# A nanobody against a plant cytochrome b5 heme-binding domain

The nanobody covers a largely helical surface on a cytochrome b5 heme-binding domain-containing protein from Mesangiospermae. An aromatic patch there lies beside a helix bearing an aspartate, a tryptophan and exposed lysines.

Target sequence: MAAELTAAQLRAYDGSDPSKPIYVSVRGKVYDVTSGRGFYGPGGAYAIFAGREASRALGKMSKDDADVSGDLSGLSDKELGVLADWETKFQAKYPVVARLTE

Starting nanobody: DVQLVESGGGLVQPGGSLRLSCAASGFTGPIDMEGWFRQAPGKEREFIGSIIVRYKTAFYAVSEKGRFTISRDNSKNTLYLQMNSLRPEDTAVYYCAADTLSGPGDIFDYWGQGTLVTVSS

The two are predicted to dock like this:
């Protein structure tokens, strides 16, 4: 069963509410990354991605807030390959719980 | 046996540089990502940065301010951390870590035993 989330709804899962799971969206698939709370939870190295669509930032290996988006325009073949490697890692380690509808 | 072995630690004066190495051996499949961490006495382990092994693309924690560089020699299966402009607060045990896709759900599944870096005035 596939659920759908808007970007606004996704932001509720940024780890700030400990009663909720932590979600990260990659290429429009929303992953439950709660088991990786050490990295995606508050204070973690990847916390900036929690509750957000992170595809551009992951491809660019960027921690710039402006890069935390689904906009893949201008990414090089290498950057798209890095993103594909991240997507493979997410699929291997975390369940998909929804699709992003925006 | 899977091993990650750090080396290159030691005593260094403030302002100095060190290059740490992490040799990986015994892995039956490809290493997907590697990272460097450190733990100062009485503190929690701190993430320094990571590298996507296939593309050699590195991600750094903001607090390092460009003083540290992560690189990898894939032919030697060896990860490096170049540390410049060292300060007493960089004193810590430095750990390398590796991830394969078969791990238990955290990003890094394998850890070295660490190498001590002491920055003393």
């Amino acid at each position: 069963m596939a659920a759908e989330l808007t970007a606004a709804q996704l932001r509720a899962y940024d780890g700030s509410d400990p009663s909720k799971p932590i979600y990260v969206s990659v290429r429009g698939k929303v992953y439950d990354v709660t088991s990786g709370r050490g990295f995606y939870g508050p204070g973690g190295a990847y916390a900036i991605f929690a509750g957000r669509e992170a595809s551009r930032a992951l491809g660019k290996m960027s921690k710039d807030d402006a890069d935390v988006s689904g906009d893949l325009s201008g990414l090089s073949d290498k950057e798209l390959g890095v993103l594909a490697d991240w997507e493979t890692k997410f699929q291997a380690k975390y369940p998909v719980v929804a699709r992003l509808t925006e | 046996d899977v091993q990650l072995v750090e080396s290159g630690g030691g005593l260094v004066q403030p302002g100095g540089s060190l290059r740490l190495s992490c040799a990986a051996s015994g892995f039956t499949g490809p290493i997907d990502m590697e990272g460097w961490f450190r733990q100062a006495p009485g503190k929690e382990r701190e993430f320094i940065g990571s590298i996507i092994v296939r593309y050699k693309t590195a991600f750094y924690a903001v607090s390092e301010k460009g003083r540290f560089t992560i690189s990898r020699d894939n032919s030697k299966n060896t990860l490096y951390l170049q540390m410049n402009s060292l300060r007493p607060e960089d004193t810590a045990v430095y750990y390398c870590a590796a991830d394969t896709l078969s791990g238990p759900g955290d990003i890094f599944d394998y850890w070295g035993q660490g190498t001590l870096v002491t920055v003393s005035s």

Residues are numbered sequentially along each chain, not by an antibody scheme. Every structure and binding outcome here is a prediction, with no experimental measurement behind it.

In the starting model, CDR3 and framework residues cover the target's aromatic F39, Y40 and Y46. All three CDRs reach the target helix carrying D85, W86, K89 and K93, while CDR2 and the adjoining framework meet the target loop at M61 and K63. Each design is built from the best so far, called the working design, which at first is the starting nanobody.

## Charged residues facing the helix

### D32E+T100Y

The binder's D32, in CDR1, forms a salt bridge with target K89 but lies near the like charge of target D85. T100, in CDR3, only grazes target K93. Set against the working design, D32E+T100Y is predicted to be a weaker binder.

The variant has no reliable pose, so its contacts cannot be read. Glutamate extends the negative charge and tyrosine adds bulk, but neither can be blamed alone.

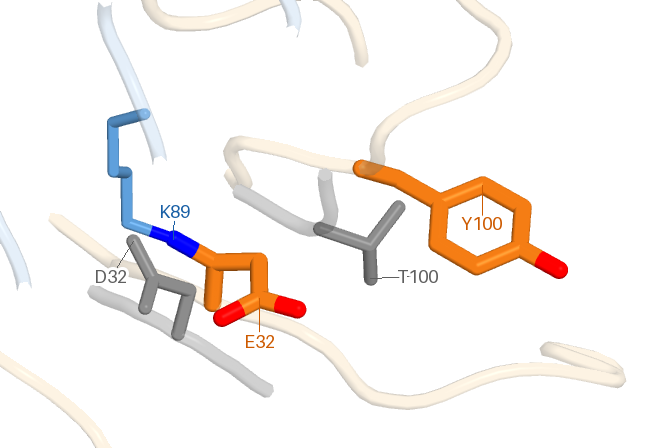
D32E+T100Y near target K89, with old side chains in gray, new ones in orange and target residues in blue. Only one of the repeated predictions is pictured each time, with dashes for its possible hydrogen bonds; the text follows the consensus of the predictions, so the two can differ.

### D99Y

In the binder's CDR3, D99 forms salt bridges with target K89 and K93. Built from the working design, the D99Y variant is computed to be the weaker binder.

Its placement on the target is uncertain. The likely cost is the missing carboxylate, since a neutral ring cannot balance the lysines' charge.

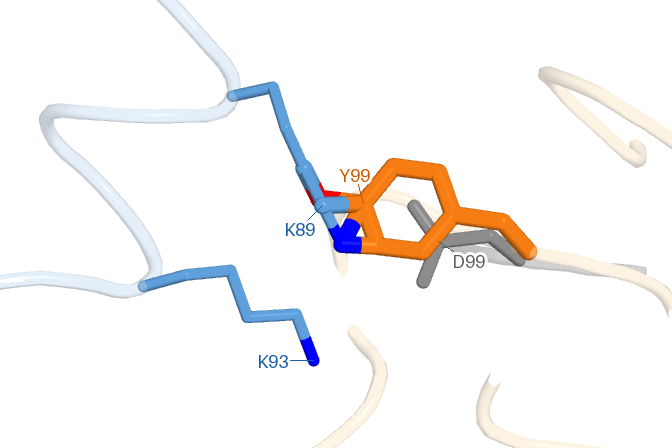
D99Y with target K89 and K93.

### D106E

The binder's D106, also in CDR3, rests against target F39 and hydrogen-bonds through its backbone to target K93. D106E is one to drop: it is predicted to bind worse.

No dependable pose emerges. Because the charge is unchanged, the result may reflect a need for aspartate's shorter reach within this glycine-rich loop.

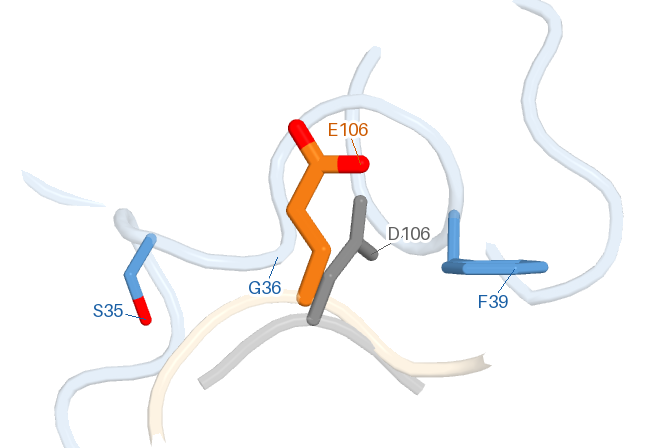
D106E with target S35, G36 and F39.

### R54P

In CDR2, the binder's R54 makes a salt bridge with target D85. Compared with the working design, R54P is a weaker binder in the prediction, so the starting sequence stays in place.

The bound arrangement is again unresolved. Proline removes the positive charge and restricts the backbone, and either could account for the loss.

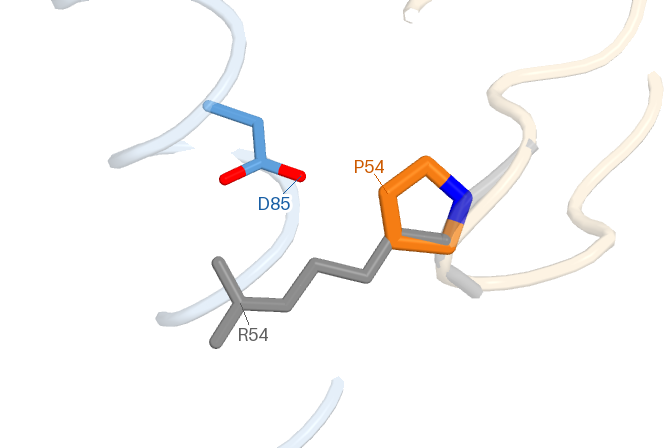
R54P near target D85, with the variant laid onto the earlier design's pose.

## Between the aromatic patch and the helix

### I52M+I107E

The binder's I52, in CDR2, touches target M61 and W86, while I107, in CDR3, lies against target F39, Y40 and Y46. Made from the working design, I52M+I107E is predicted to be by far the stronger binder, and it becomes the new working design.

M52 now packs against target D85 and W86. E107 stays against target F39, hydrogen-bonds to Y94, and engages K89 through both a salt bridge and a backbone hydrogen bond. Elsewhere, binder F47 reaches target F39, binder P104 meets target K93, and binder D32 gives up its salt bridge to K89.

Glutamate plausibly suits this boundary because its methylenes can lie on a ring while its carboxylate reaches polar partners. This design alone cannot divide the credit between the mutations.

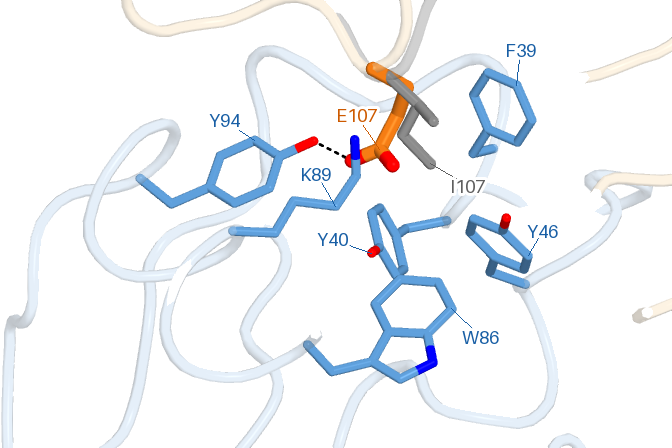
I107E among target F39, Y40, Y46, W86, K89 and Y94.

### M33A

In CDR1, the binder's M33 sits against target W86 and K89. M33A is discarded, with much worse predicted binding.

Alanine makes no consistent target contact. Binder F37 leaves target F39, and binder D99 loses its salt bridge to target K93. Binder P104 shifts from target K93 to W86, and binder D106 settles on F39. Shortening the methionine probably leaves a gap that this rearrangement fills poorly.

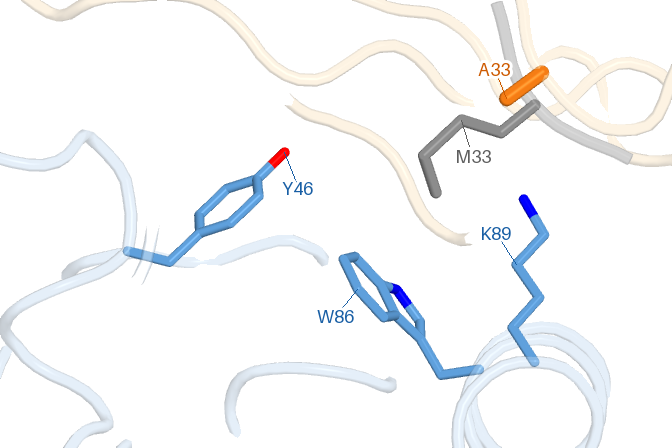
M33A with target Y46, W86 and K89.

### G103R+E107R

The binder's G103, in CDR3, offers a backbone hydrogen bond to target K93, and E107 engages target F39, K89 and Y94. Set against the working design, G103R+E107R is modelled as a far weaker binder.

R103 keeps the backbone bond, but R107 merely brushes K93. Binder D106 and D109 lose their bonds to that lysine and binder F37 leaves F39, although D106 gains packing on target G36 and F39. Added positive charge beside the target's lysines is a likely cause, though the share of each arginine is unknown.

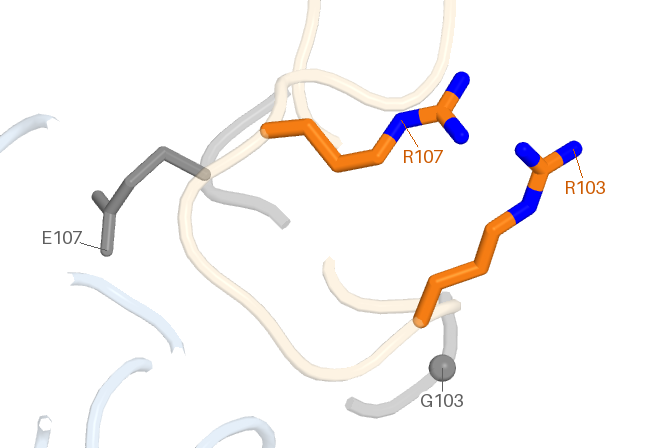
G103R+E107R, with the old binder laid onto the new pose and no target residue near enough to draw.

### G103W

Binder G103, whose backbone bonds to target K93, now changes alone. Built from the working design, G103W is expected to be much the weaker binder.

The tryptophan hardly reaches K93, and binder D106 also loses its backbone bond there. Framework F37 and F47 both come off target F39. Gains elsewhere, including a restored salt bridge from binder D32 to target K89, do not compensate. The large ring seems to displace CDR3 and the neighbouring framework from their seat on the target.

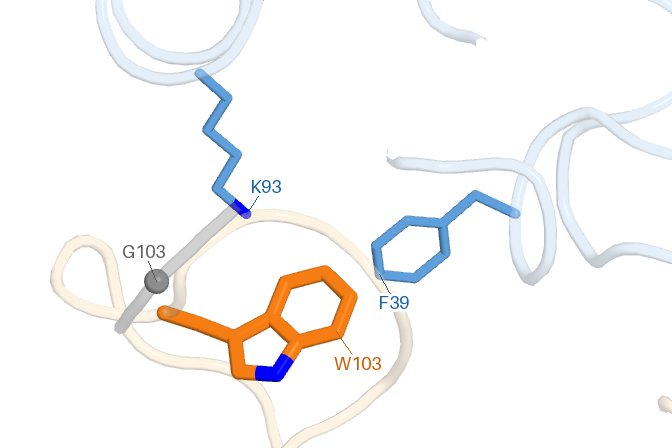
G103W with target F39 and K93, the old binder laid onto the new pose.

### M33N

This mutation puts a short amide in place of binder M33, which packs against target W86 and K89. M33N is a drop: computed binding is far worse.

N33 makes only glancing contact with K89. The binder also loses F37 on target F39, L101 on target K89 and the salt bridge from D99 to target K93. Together with the alanine result, this suggests that the position needs a long nonpolar side chain to cover the tryptophan and the lysine's hydrocarbon stem.

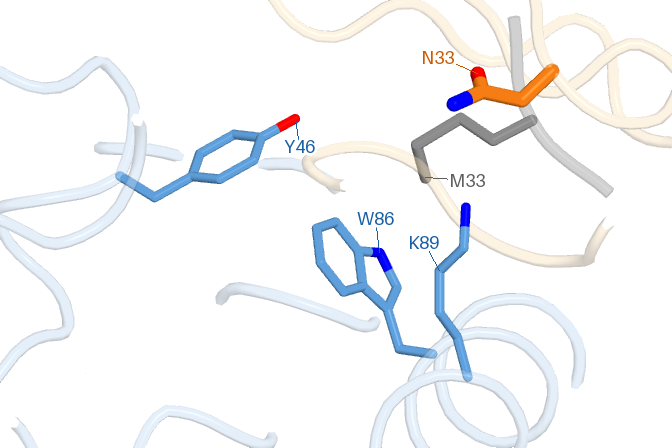
M33N with target Y46, W86 and K89.

## Around target K89

### L101Y

The binder's L101, in CDR3, leans on target K89. Relative to the working design, L101Y is a weaker predicted binder.

Tyrosine gives up that packing and only skims target A92. Binder P104 loses target K93, while binder M52 picks up target V82. Leucine's compact branch probably fits along the lysine better than a long, rigid ring does.

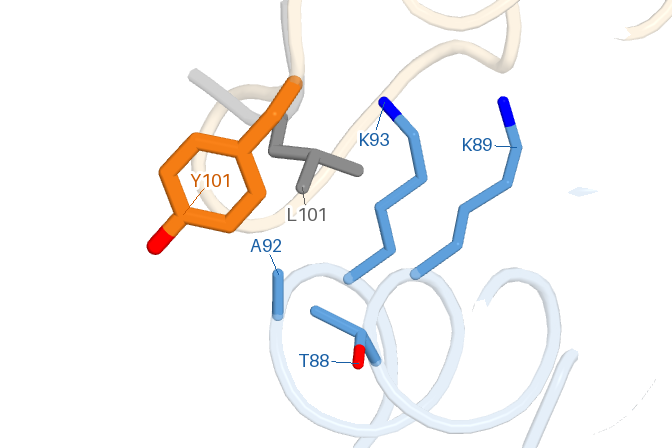
L101Y with target T88, K89, A92 and K93.

### D32H

In the working design, binder D32 still sits near the negative charge of target D85, but has no salt bridge to offset it. The D32H variant built from it is predicted to be the stronger binder, and the mutation is carried forward.

H32 hydrogen-bonds to the backbone of D85 and packs against target D85 and T88. Binder E107 also gains packing on target K89. Histidine likely helps by replacing a repulsive charge with a ring that can both pack and donate a hydrogen bond. The earlier glutamate kept that charge, which fits this reading, though it came with another mutation.

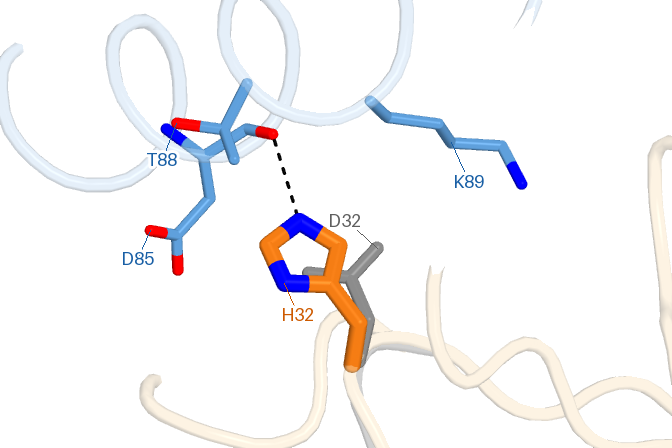
D32H with target D85, T88 and K89.

### E107I

Binder E107 touches target F39, hydrogen-bonds to Y94 and forms a salt bridge with K89. E107I restores the starting residue while leaving H32 and M52 in place. The variant is set aside, as it is predicted to bind worse.

Isoleucine packs against target F39, Y40 and Y46 and keeps the backbone bond to K89, but cannot make the carboxylate's interactions. Binder G105 also loses its backbone bond with target K93. This reversal isolates a contribution from E107, probably through its polar contacts. The separate effect of M52 remains unknown.

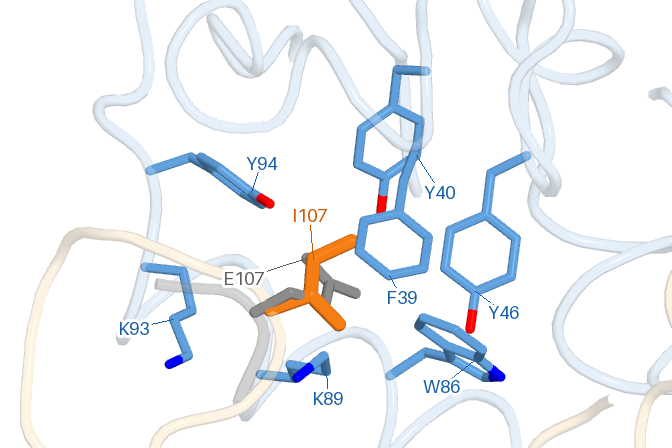
E107I among target F39, Y40, Y46, W86, K89, K93 and Y94.

## The CDR2 edge

### A58T

The binder's A58 lies at the margin of the interface, scarcely touching target M61. Set against the working design, A58T is computed to be a weaker binder.

Threonine is just as marginal. Binder R54 gains packing on target D85 while binder Y55 loses it, and these small shifts do not clearly explain the result.

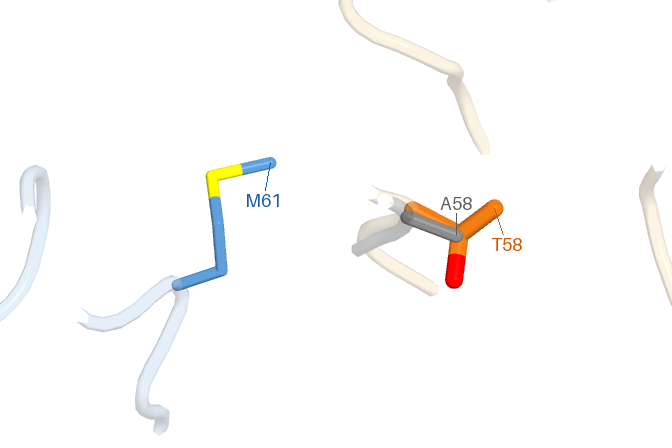
A58T beside target M61.

### Y55F

Binder Y55 lies along the target helix, over K78, G81, V82 and D85. Made from the working design, Y55F is predicted to be neither stronger nor weaker, and tyrosine stays.

Phenylalanine covers the same residues, and binder F59 adds contact with target S62. The ring appears to do the work, using the space over G81, with little help from the hydroxyl.

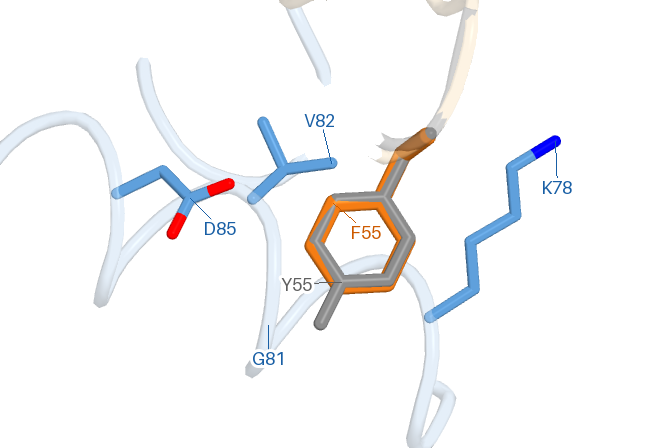
Y55F against target K78, G81, V82 and D85.

### A58P

Binder A58, with its faint contact to target M61, is now replaced by proline. A58P brings no real gain or loss in predicted binding and is not carried forward.

Proline also just grazes M61. The backbone bond to target K63 passes from binder Y60 to A61, and binder F59 touches target S62. Nothing in these contacts shows why proline is tolerated where threonine is not.

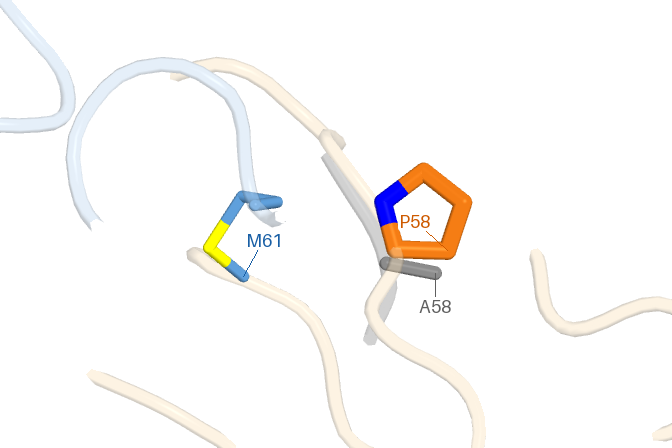
A58P beside target M61.

## The CDR3 backbone at target K93

### G103T

Binder G103 meets target K93 through a backbone hydrogen bond. Set against the working design, G103T is a stronger binder in the prediction, and it is kept.

T103 preserves that bond, and the contact changes lie elsewhere. Binder A61 and E64 make backbone bonds to target K63 in place of binder Y60, binder F59 gains target S62, and binder F47 leaves target F39. A small branched residue may steady the loop without tryptophan's bulk. That inference is tentative, and the distant changes are no sure explanation either, since several also appear with A58P.

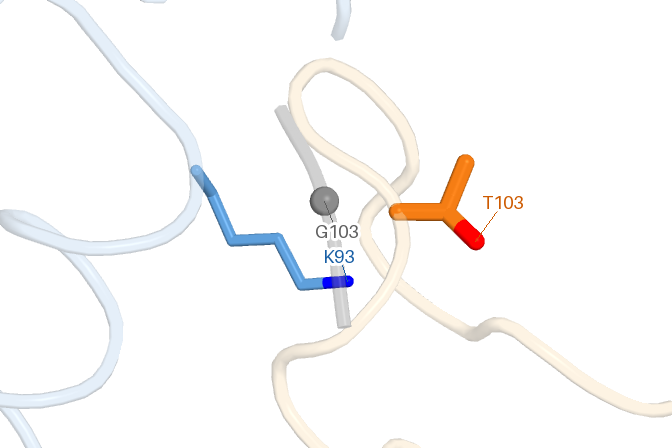
G103T beside target K93.

## The whole interface

The best design overall is D32H+I52M+G103T+I107E. It is predicted to bind far better than the starting nanobody, and its interface is modelled with confidence.

Final nanobody: DVQLVESGGGLVQPGGSLRLSCAASGFTGPIHMEGWFRQAPGKEREFIGSIMVRYKTAFYAVSEKGRFTISRDNSKNTLYLQMNSLRPEDTAVYYCAADTLSTPGDEFDYWGQGTLVTVSS

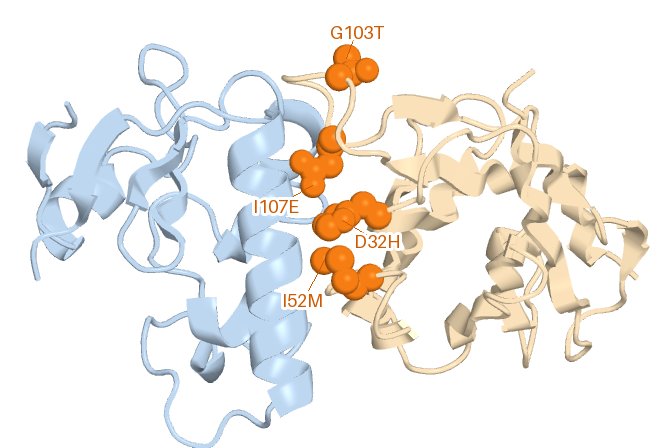
The final complex, with the target in pale blue, the binder in pale orange and the side chains that differ from the start as orange spheres.

The predictions favor acidic binder residues facing target K89 and K93. Aspartate at 99 and glutamate at 107 are each supported by a single mutation, and D109 adds a salt bridge that is untested. Near target D85, they favor histidine over aspartate at binder position 32 and arginine over proline at 54.

For packing, they favor a long nonpolar side chain at binder position 33, leucine at 101, and an aromatic ring at 55, with or without a hydroxyl. Binder M52 covers target W86, F37 and F108 cover target F39, and F59 spans target Y46 and the M61 loop, though none is tested alone. Where the CDR3 backbone holds target K93, threonine at 103 and aspartate at 106 fare best.

The largest predicted losses come from short side chains at binder position 33, tryptophan at 103, and arginines placed together at 103 and 107. Tyrosine at 99 or 101, glutamate at 106 and threonine at 58 are also disfavored.